# Mutational analysis of a minibinder against a phage tail assembly protein

The target is a phage tail assembly protein from Enterobacterales.

Target sequence: MKTDVKSRLLAPDSDAFPLNIFGGEFYVRRLTASELADFEEKAEQLTGPGETRGLMLEASALILSALVDKDGVPEQGLPSPVELMKSRSYGSISEALSKVQRFSYGTLEEAKKN

Starting binder sequence: SLKDEVKEVIESDYPPKKSAKILKRVKKEALEEIARLRAEGPEENYERIKELYEALYLANDTLVKVRLRRVIENDRKGIGGENN

Predicted structure:
């Protein structure tokens, strides 16, 4: 069975990595290079007065966009970033962000195979 | 070592802007060196690659915290750092 090269290059991974955030176990996908770079650019710009909420909204949006079920299928019925921020501290959102980003940099296991 | 540079940032009282600059550099250098060592030979470079991933993850975790602290401090002061 054949698939075209473009489709194979663009096919999303079905990865589901377990992690503990917000006091419970969740699964996340690997962020794309574009998603990671876009967040880094926004975070660099959000440093002035009145931008704390904006930074946390961007962090919350990235976290929520990464959530999948154990089979790598995007989770449904998720809260909005605003709703998440109403329930969770800035500290817990920051902790969750760092855990979600971690898989996007690669892992030691992946390095051993190449 | 890059990991030692991150520990220095954690243990120091550097301004958040300086801390962020160092941590971003550490992340970049760690990723570049990991790529080089993997291309060279991942089996013989395993322990070095392991150390670099540890530095990379610690640097990223620290950078997230530093950015939050920076924004909160600027909001409290109302000056926006260099933007005001």
């Amino acid at each position: 069975m054949k698939t075209d090269v473009k489709s194979r290059l663009l096919a999303p991974d079905s990865d589901a990595f377990p992690l503990n955030i917000f006091g419970g176990e969740f699964y996340v996908r690997r962020l794309t290079a574009s998603e990671l770079a876009d967040f880094e650019e926004k975070a660099e710009q959000l440093t002035g007065p009145g931008e704390t909420r904006g930074l946390m909204l961007e962090a919350s949006a990235l976290i929520l966009s990464a959530l999948v079920d154990k089979d790598g299928v995007p989770e449904q019925g998720l809260p909005s970033p605003v709703e998440l921020m109403k329930s969770r501290s800035y500290g817990s959102i920051s902790e969750a962000l760092s855990k979600v980003q971690r898989f996007s940099y690669g892992t030691l296991e992946e390095a051993k195979k190449n | 070592s890059l990991k030692d540079e991150v520990k220095e940032v954690i243990e120091s009282d550097y301004p958040p802007k300086k801390s962020a600059k160092i941590l971003k550099r550490v992340k970049k250098e760690a990723l570049e060196e990991i790529a080089r060592l993997r291309a060279e030979g991942p089996e013989e470079n395993y322990e070095r690659i392991k150390e670099l991933y540890e530095a990379l993850y610690l640097a990223n975790d620290t950078l997230v915290k530093v950015r939050l602290r920076r924004v909160i401090e600027n909001d409290r002061k109302g000056i926006g750092g260099e933007n005001n």

All structures and changes in binding described here are computed, not measured.

Mutant 1. Glu43→Thr alters a binder loop residue that has no stable contact with the target. The mutant should bind about as well as the baseline, meaning the best design so far, here the starting sequence. Threonine also makes no lasting contact, which probably explains the indifference. Glu43 stays.

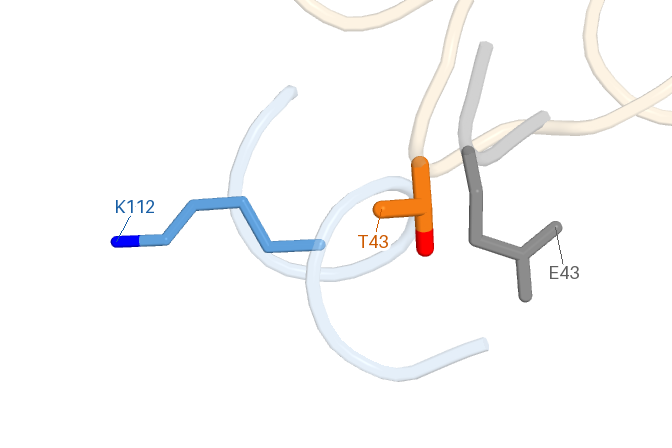
Glu43→Thr and target Lys112, with the old side chain in gray, the new one in orange and the target in blue. In every panel, a dashed line is a polar contact in that particular model; only those that persist from model to model count as bonds in the text.

Mutant 2. Arg70→His changes a residue in binder helix 3 that rests against target Thr47. This mutation is predicted to strengthen binding and enters the baseline. Histidine rests against the same threonine, so the contacts do not explain the gain, although a compact ring may cost less to immobilize than a flexible arginine.

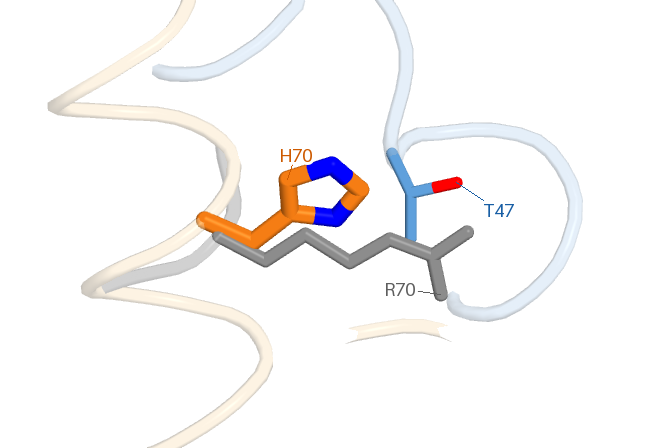
Arg70→His beside target Thr47.

Mutant 3. Arg38→Asp is combined with Val71→Thr. Arg38, in binder helix 2, hydrogen-bonds to the backbone of target Glu110 and touches Ala111. Val71, in helix 3, contacts target Thr47, Thr52 and Leu55, with a backbone hydrogen bond to Thr52. As a result of the pair, predicted affinity decreases, and neither is kept. Thr71 adds a hydrogen bond to target Thr52 but leaves Leu55, while Asp38 only grazes the target. Binder Arg67 also loses its salt bridge to target Glu44. Aspartate cannot replace arginine as a hydrogen-bond donor, a plausible cause, but the two effects are not separated.

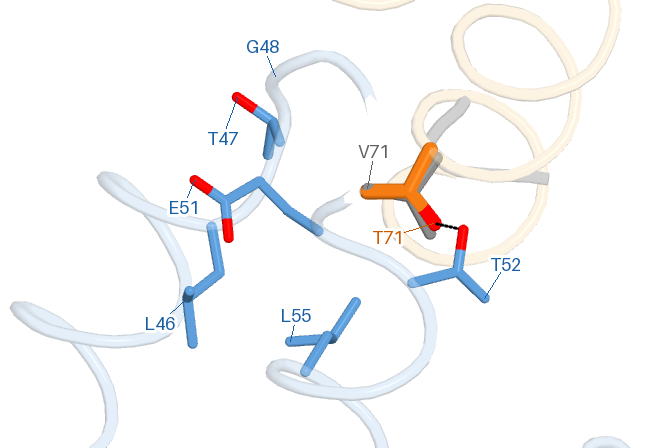
Val71→Thr among target Thr47, Glu51, Thr52 and Leu55.

Mutant 4. Lys27→Met replaces a helix 2 lysine that forms a salt bridge with target Glu40 and a hydrogen bond with Tyr105. The mutant should bind as tightly as the baseline, which is unchanged. Methionine lies against target Tyr105, and binder Asp61 gains a hydrogen bond to target Ser98. These contacts may offset the lost polar interactions.

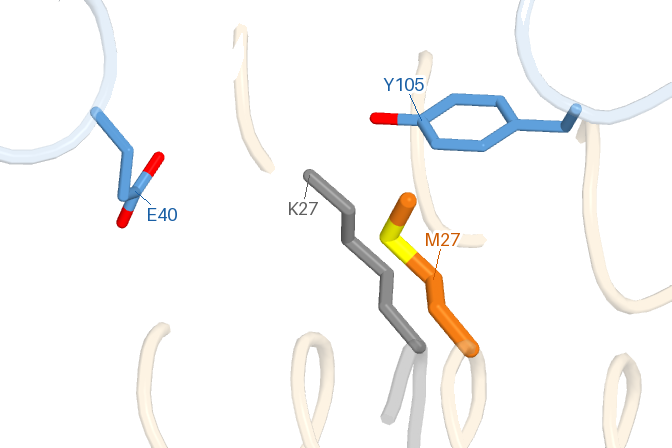
Lys27→Met with target Glu40 and Tyr105.

Mutant 5. Leu31→Phe accompanies Arg67→Ile. Leu31, in helix 2, touches target Tyr105, while Arg67, in helix 3, forms salt bridges with target Glu40 and Glu44 and contacts Ala43. Together the mutations greatly weaken modelled binding and are dropped. Phe31 still meets Tyr105, and Ile67 settles against target Phe39, Ala43 and Leu55. Despite some new contacts elsewhere, binder Val71 loses its packing with target Thr47 and its backbone bond to Thr52. Nonpolar packing seems a poor substitute for pairing with the glutamates, though the bulkier Phe31 may contribute.

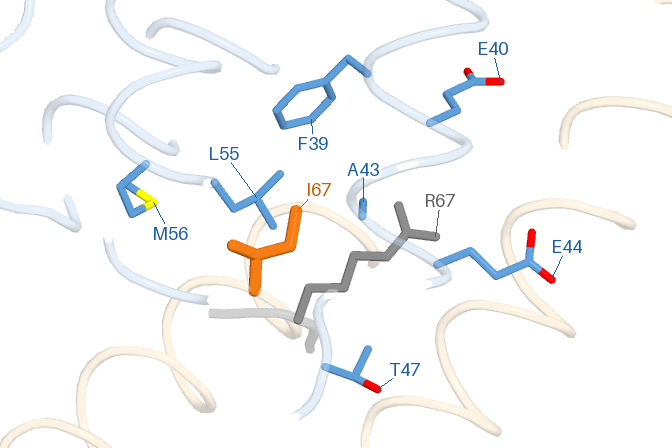
Arg67→Ile with target Phe39, Glu40, Ala43, Glu44 and Leu55.

Mutant 6. Tyr53→Arg removes a helix 3 ring that lies across target Gly106, Thr107 and Leu108. With this mutation, computed affinity falls sharply, so Tyr53 stays. The binder can no longer be placed reliably, leaving its new contacts unknown. This stretch of the target probably needs a flat, largely nonpolar partner, which a flexible, charged side chain supplies poorly.

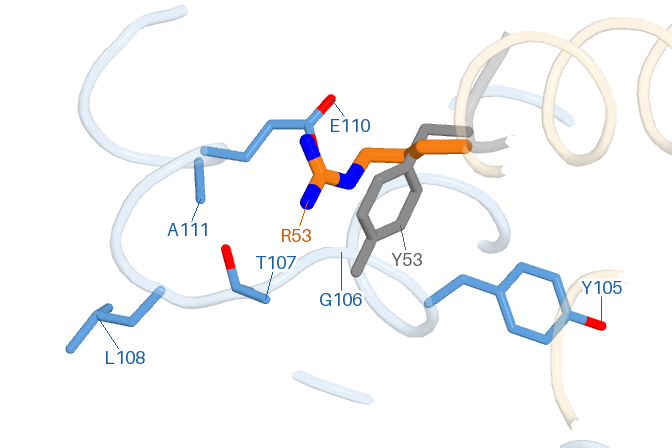
Tyr53→Arg with target Gly106, Thr107 and Leu108.

Mutant 7. Tyr57→Glu and Asn60→Tyr both lie in helix 3. Tyr57 leans on target Arg102 and hydrogen-bonds to the Gly106 backbone, while Asn60 bonds to target Gln101 and touches Tyr105. The mutant should bind far less tightly than the baseline and is set aside. Its modelled position is too uncertain to assign contacts. Loss of the ring at 57, crowding at 60, or both could be responsible.

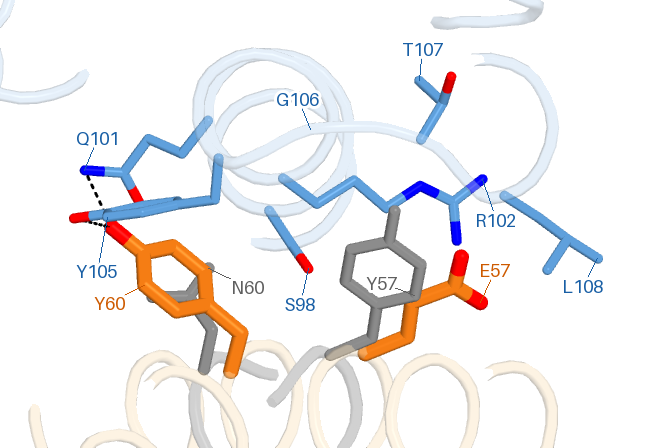
Tyr57→Glu and Asn60→Tyr with target Gln101, Arg102, Tyr105 and Gly106.

Mutant 8. Val64→Thr is paired with Asp75→Phe, again in helix 3. Val64 sits against target Ser94 and Leu97, and Asp75 hydrogen-bonds to target Thr52 and the Gly50 backbone. The double mutation is predicted to weaken binding and is not retained. Thr64 only brushes its former partners, Phe75 finds no stable contact, and binder Leu68 and Val71 lose contacts too. Either added polarity at a packing site or removal of the hydrogen-bonding carboxylate could explain the decline.

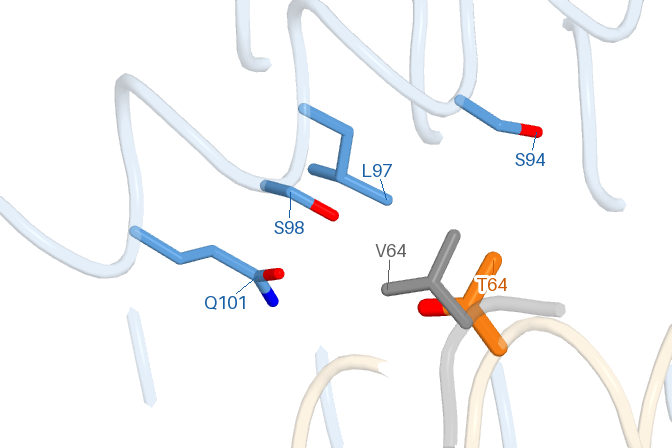
Val64→Thr with target Ser94, Leu97, Ser98 and Gln101.

Mutant 9. Leu56→Phe and Leu68→Ser replace helix 3 leucines, the first touching target Tyr105 and the second target Met56 and Tyr90. As a result, expected affinity drops steeply, and both leucines stay. No dependable model of the complex emerges. Serine is probably too small and polar to cover the methionine and tyrosine, but a poor fit of Phe56 cannot be excluded.

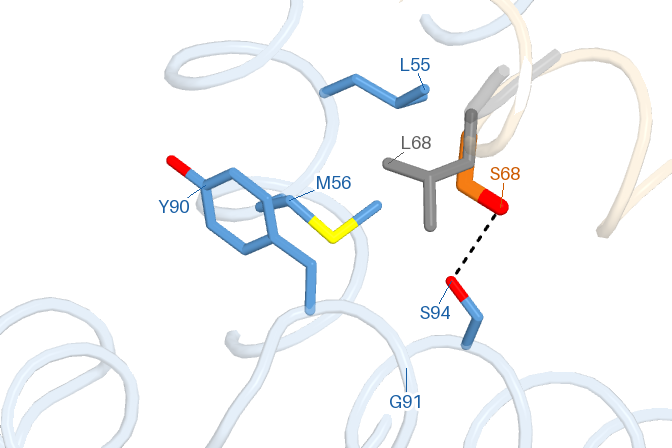
Leu68→Ser with target Leu55, Met56 and Tyr90.

Mutant 10. Lys27→Met is now combined with Val71→Ser. The lysine engages target Glu40 and Tyr105, and the valine target Thr47, Thr52 and Leu55. The mutant should bind more tightly than the baseline, and both mutations are carried forward. Met27 lies against Tyr105, while Ser71 keeps the backbone bond to target Thr52 and adds another hydrogen bond to it. Because Lys27→Met alone is neutral, the gain likely depends on serine. Threonine makes this bond too in mutant 3, where its extra methyl group or the accompanying Asp38 may mask any benefit.

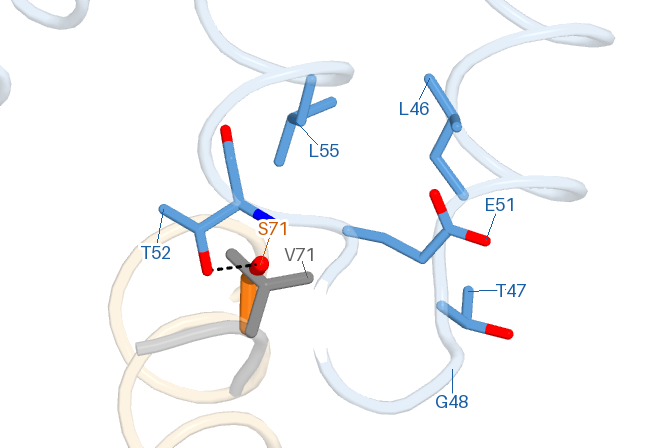
Val71→Ser among target Thr47, Glu51, Thr52 and Leu55.

Mutant 11. Val64→Thr is joined by Asn74→Arg in helix 3. Val64 here contacts target Ser94, Leu97 and Ser98, and Asn74 hydrogen-bonds to the backbone of target Thr47. These mutations greatly weaken predicted binding and are discarded. Thr64 retains only Ser94, and Arg74 trades the backbone bond for contact with target Pro49. Binder Asp61 loses a salt bridge to target Arg102, and binder Ser71 and Asp75 lose hydrogen bonds. Both Thr64 mutants pack less well there, suggesting a preference for valine, though neither isolates the change.

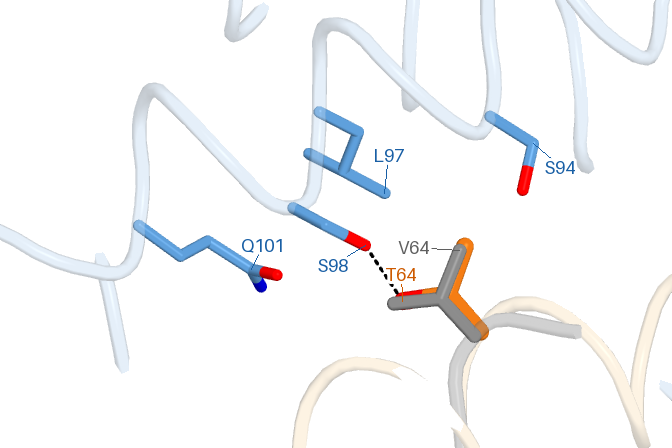
Val64→Thr beside target Ser94, Leu97 and Ser98.

Mutant 12. Arg38→Glu and Ser71→Ala alter the binder residues that hydrogen-bond to the target's Glu110 backbone and Thr52, respectively. With both in place, computed affinity decreases, and the baseline stands. Glu38 has no lasting contact, and Ala71 touches Thr52 but bonds to it only through the backbone. As in mutant 3, binder Arg67 loses its bridge to target Glu44. An acid near Glu110 may be unfavorable, but the missing serine hydroxyl could also matter.

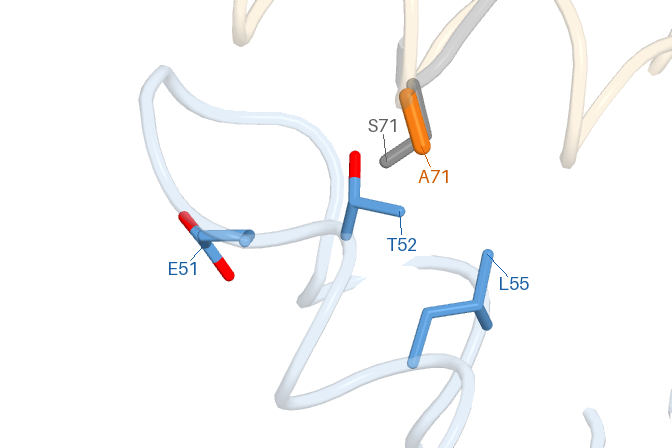
Ser71→Ala with target Glu51, Thr52 and Leu55.

Mutant 13. Pro16→Tyr accompanies Tyr53→Phe. Pro16, in helix 2, has no stable target contact, whereas Tyr53 covers target Gly106 to Leu108 and here hydrogen-bonds to the Thr107 backbone. The mutant should bind more tightly than the baseline, which it replaces. Tyr16 hydrogen-bonds to target Glu44 and lies against Glu44 and Thr47. Phe53 preserves the ring packing without the hydrogen bond, so that hydroxyl appears dispensable. The wider interface may account for the gain, but neither mutation is tested alone.

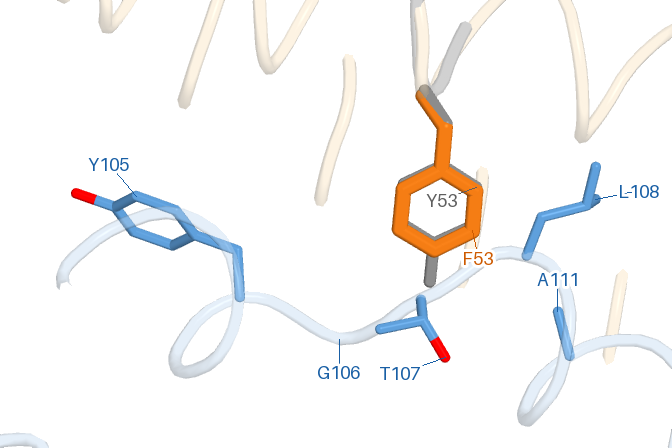
Tyr53→Phe with target Gly106, Thr107 and Leu108.

Mutant 14. Lys24→Arg is paired with Ile79→Lys. Lys24, in helix 2, forms a salt bridge with target Glu44, while Ile79, in helix 3, has no persistent contact. After these mutations, predicted affinity holds, and neither is adopted. Arg24 bridges target Glu40 as well as Glu44, and Lys79 remains unengaged. The extra bridge may add little because binder Arg67 already pairs with both glutamates.

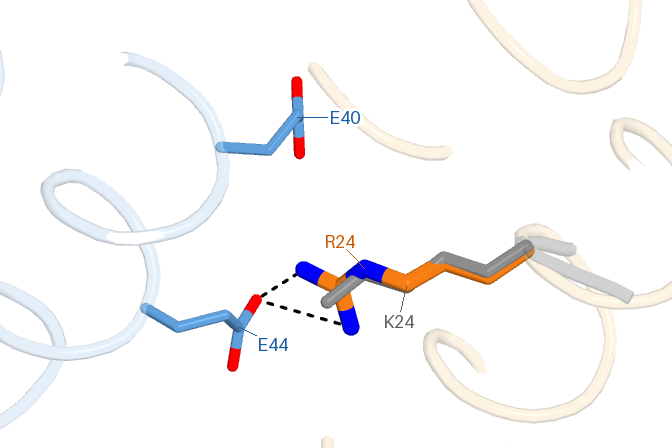
Lys24→Arg with target Glu40 and Glu44.

Mutant 15. Pro42→Lys replaces a binder loop residue that touches target Asn114. This mutation leaves modelled binding about as it is, and Pro42 stays. Lysine makes no stable contact, but binder Tyr46 gains a hydrogen bond to the backbone of target Lys112, and binder Ile49 takes over its contact with target Leu108. This edge of the interface seems able to rearrange at little cost.

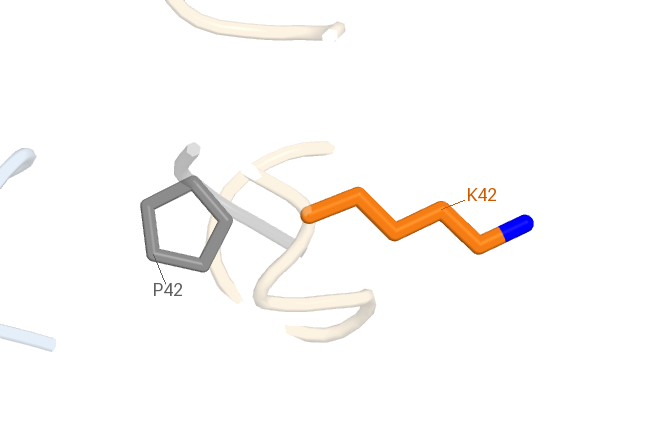
Pro42→Lys, with the previous binder superimposed on the new pose.

Mutant 16. Leu68→His and Asp75→Glu both alter helix 3. Leu68 contacts target Met56 and Tyr90, and Asp75 hydrogen-bonds to target Thr52 and the backbone of Gly50 and Glu51. The mutant should bind much less tightly than the baseline and is dropped. His68 keeps the same neighbors, while Glu75 still bonds to Thr52 but loses the backbone bonds. The longer acid may overshoot that backbone, and polar histidine may suit the hydrophobic patch poorly. Their shares of the loss are unresolved.

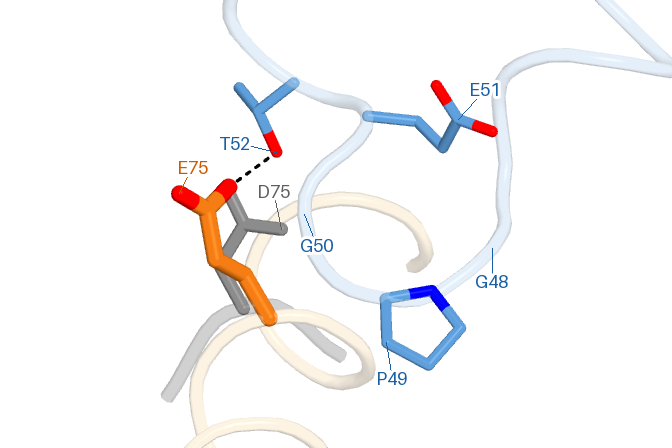
Asp75→Glu with target Gly50, Glu51 and Thr52.

Mutant 17. Tyr16→Lys removes the helix 2 ring that engages target Glu44 and Thr47. Following this mutation, expected affinity holds, and Tyr16 is retained. Lysine forms a salt bridge with target Glu51. Binder Ser71 and Ile72 gain contacts nearby, while binder Asn74 loses its bond to target Thr47. The exchanges may balance, or position 16 may contribute little. Either way, a ring seems unnecessary there.

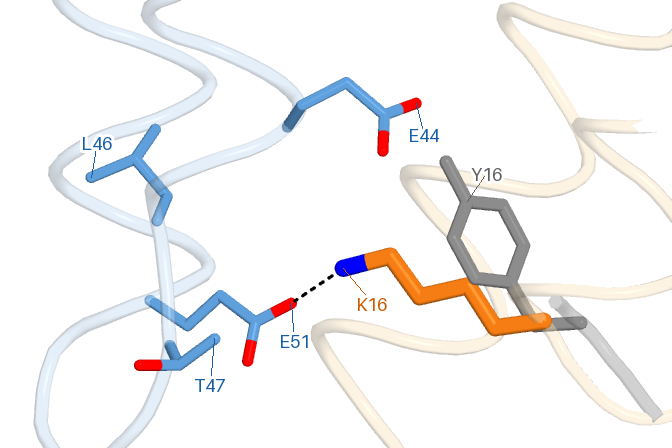
Tyr16→Lys with target Glu44, Thr47 and Glu51.

Mutant 18. Asp75→Leu replaces only the carboxylate that hydrogen-bonds to target Gly50, Glu51 and Thr52. As a result, predicted affinity decreases, and Asp75 stays. Leucine merely skims Gly50, and binder Tyr16 loses its packing against target Glu44. The likely cause is that a hydrocarbon side chain cannot accept hydrogen bonds. The Phe75 and Glu75 mutants also lose the backbone bonds, consistent with a need for both the polarity and the short reach of aspartate.

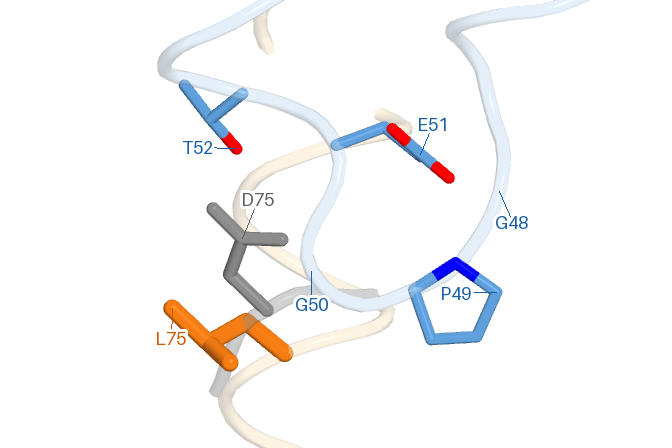
Asp75→Leu beside target Gly50, Glu51 and Thr52.

The best design in the series is mutant 13, which carries Pro16→Tyr, Lys27→Met, Tyr53→Phe, Arg70→His and Val71→Ser. It is predicted to bind far more tightly than the starting design, and its interface is modelled with confidence.

Final binder sequence: SLKDEVKEVIESDYPYKKSAKILKRVMKEALEEIARLRAEGPEENYERIKELFEALYLANDTLVKVRLRHSIENDRKGIGGENN

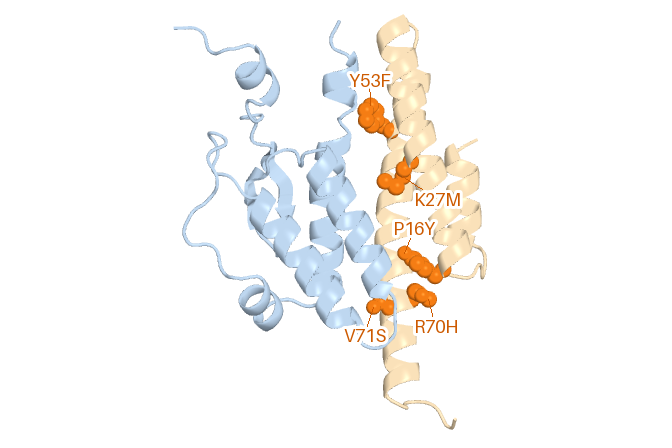
The final complex, with the target in pale blue, the binder in pale orange and side chains that differ from the start as orange spheres.

The predictions favor an interface carried mainly by binder helix 3. Its packing calls for an aromatic ring at 53 over target Gly106 to Leu108 and, judging from double mutants, valine at 64 against target Leu97 and leucine at 68 against target Met56 and Tyr90. Binder Leu56, Tyr57 and Asn60 are best left in place on similar evidence. Toward the end of the helix, compact polar residues are favored: binder His70 and Asn74 at target Thr47, and binder Ser71 and Asp75 around target Gly50 to Thr52. Positive side chains at 24 and 67 suit the target's Glu40 and Glu44 patch, and arginine at 38 reaches the target's Glu110 backbone.

Binder positions 16, 27, 42, 43 and 79 tolerate the alternatives tried. The predictions disfavor arginine at 53 and leucine at 75 directly. With less certainty about each individual mutation, they also disfavor acids at 38 or 57, larger rings in place of the residues at 56 or 60, polar residues at 64 or 68, loss of the charge at 67, and larger replacements for Asp75.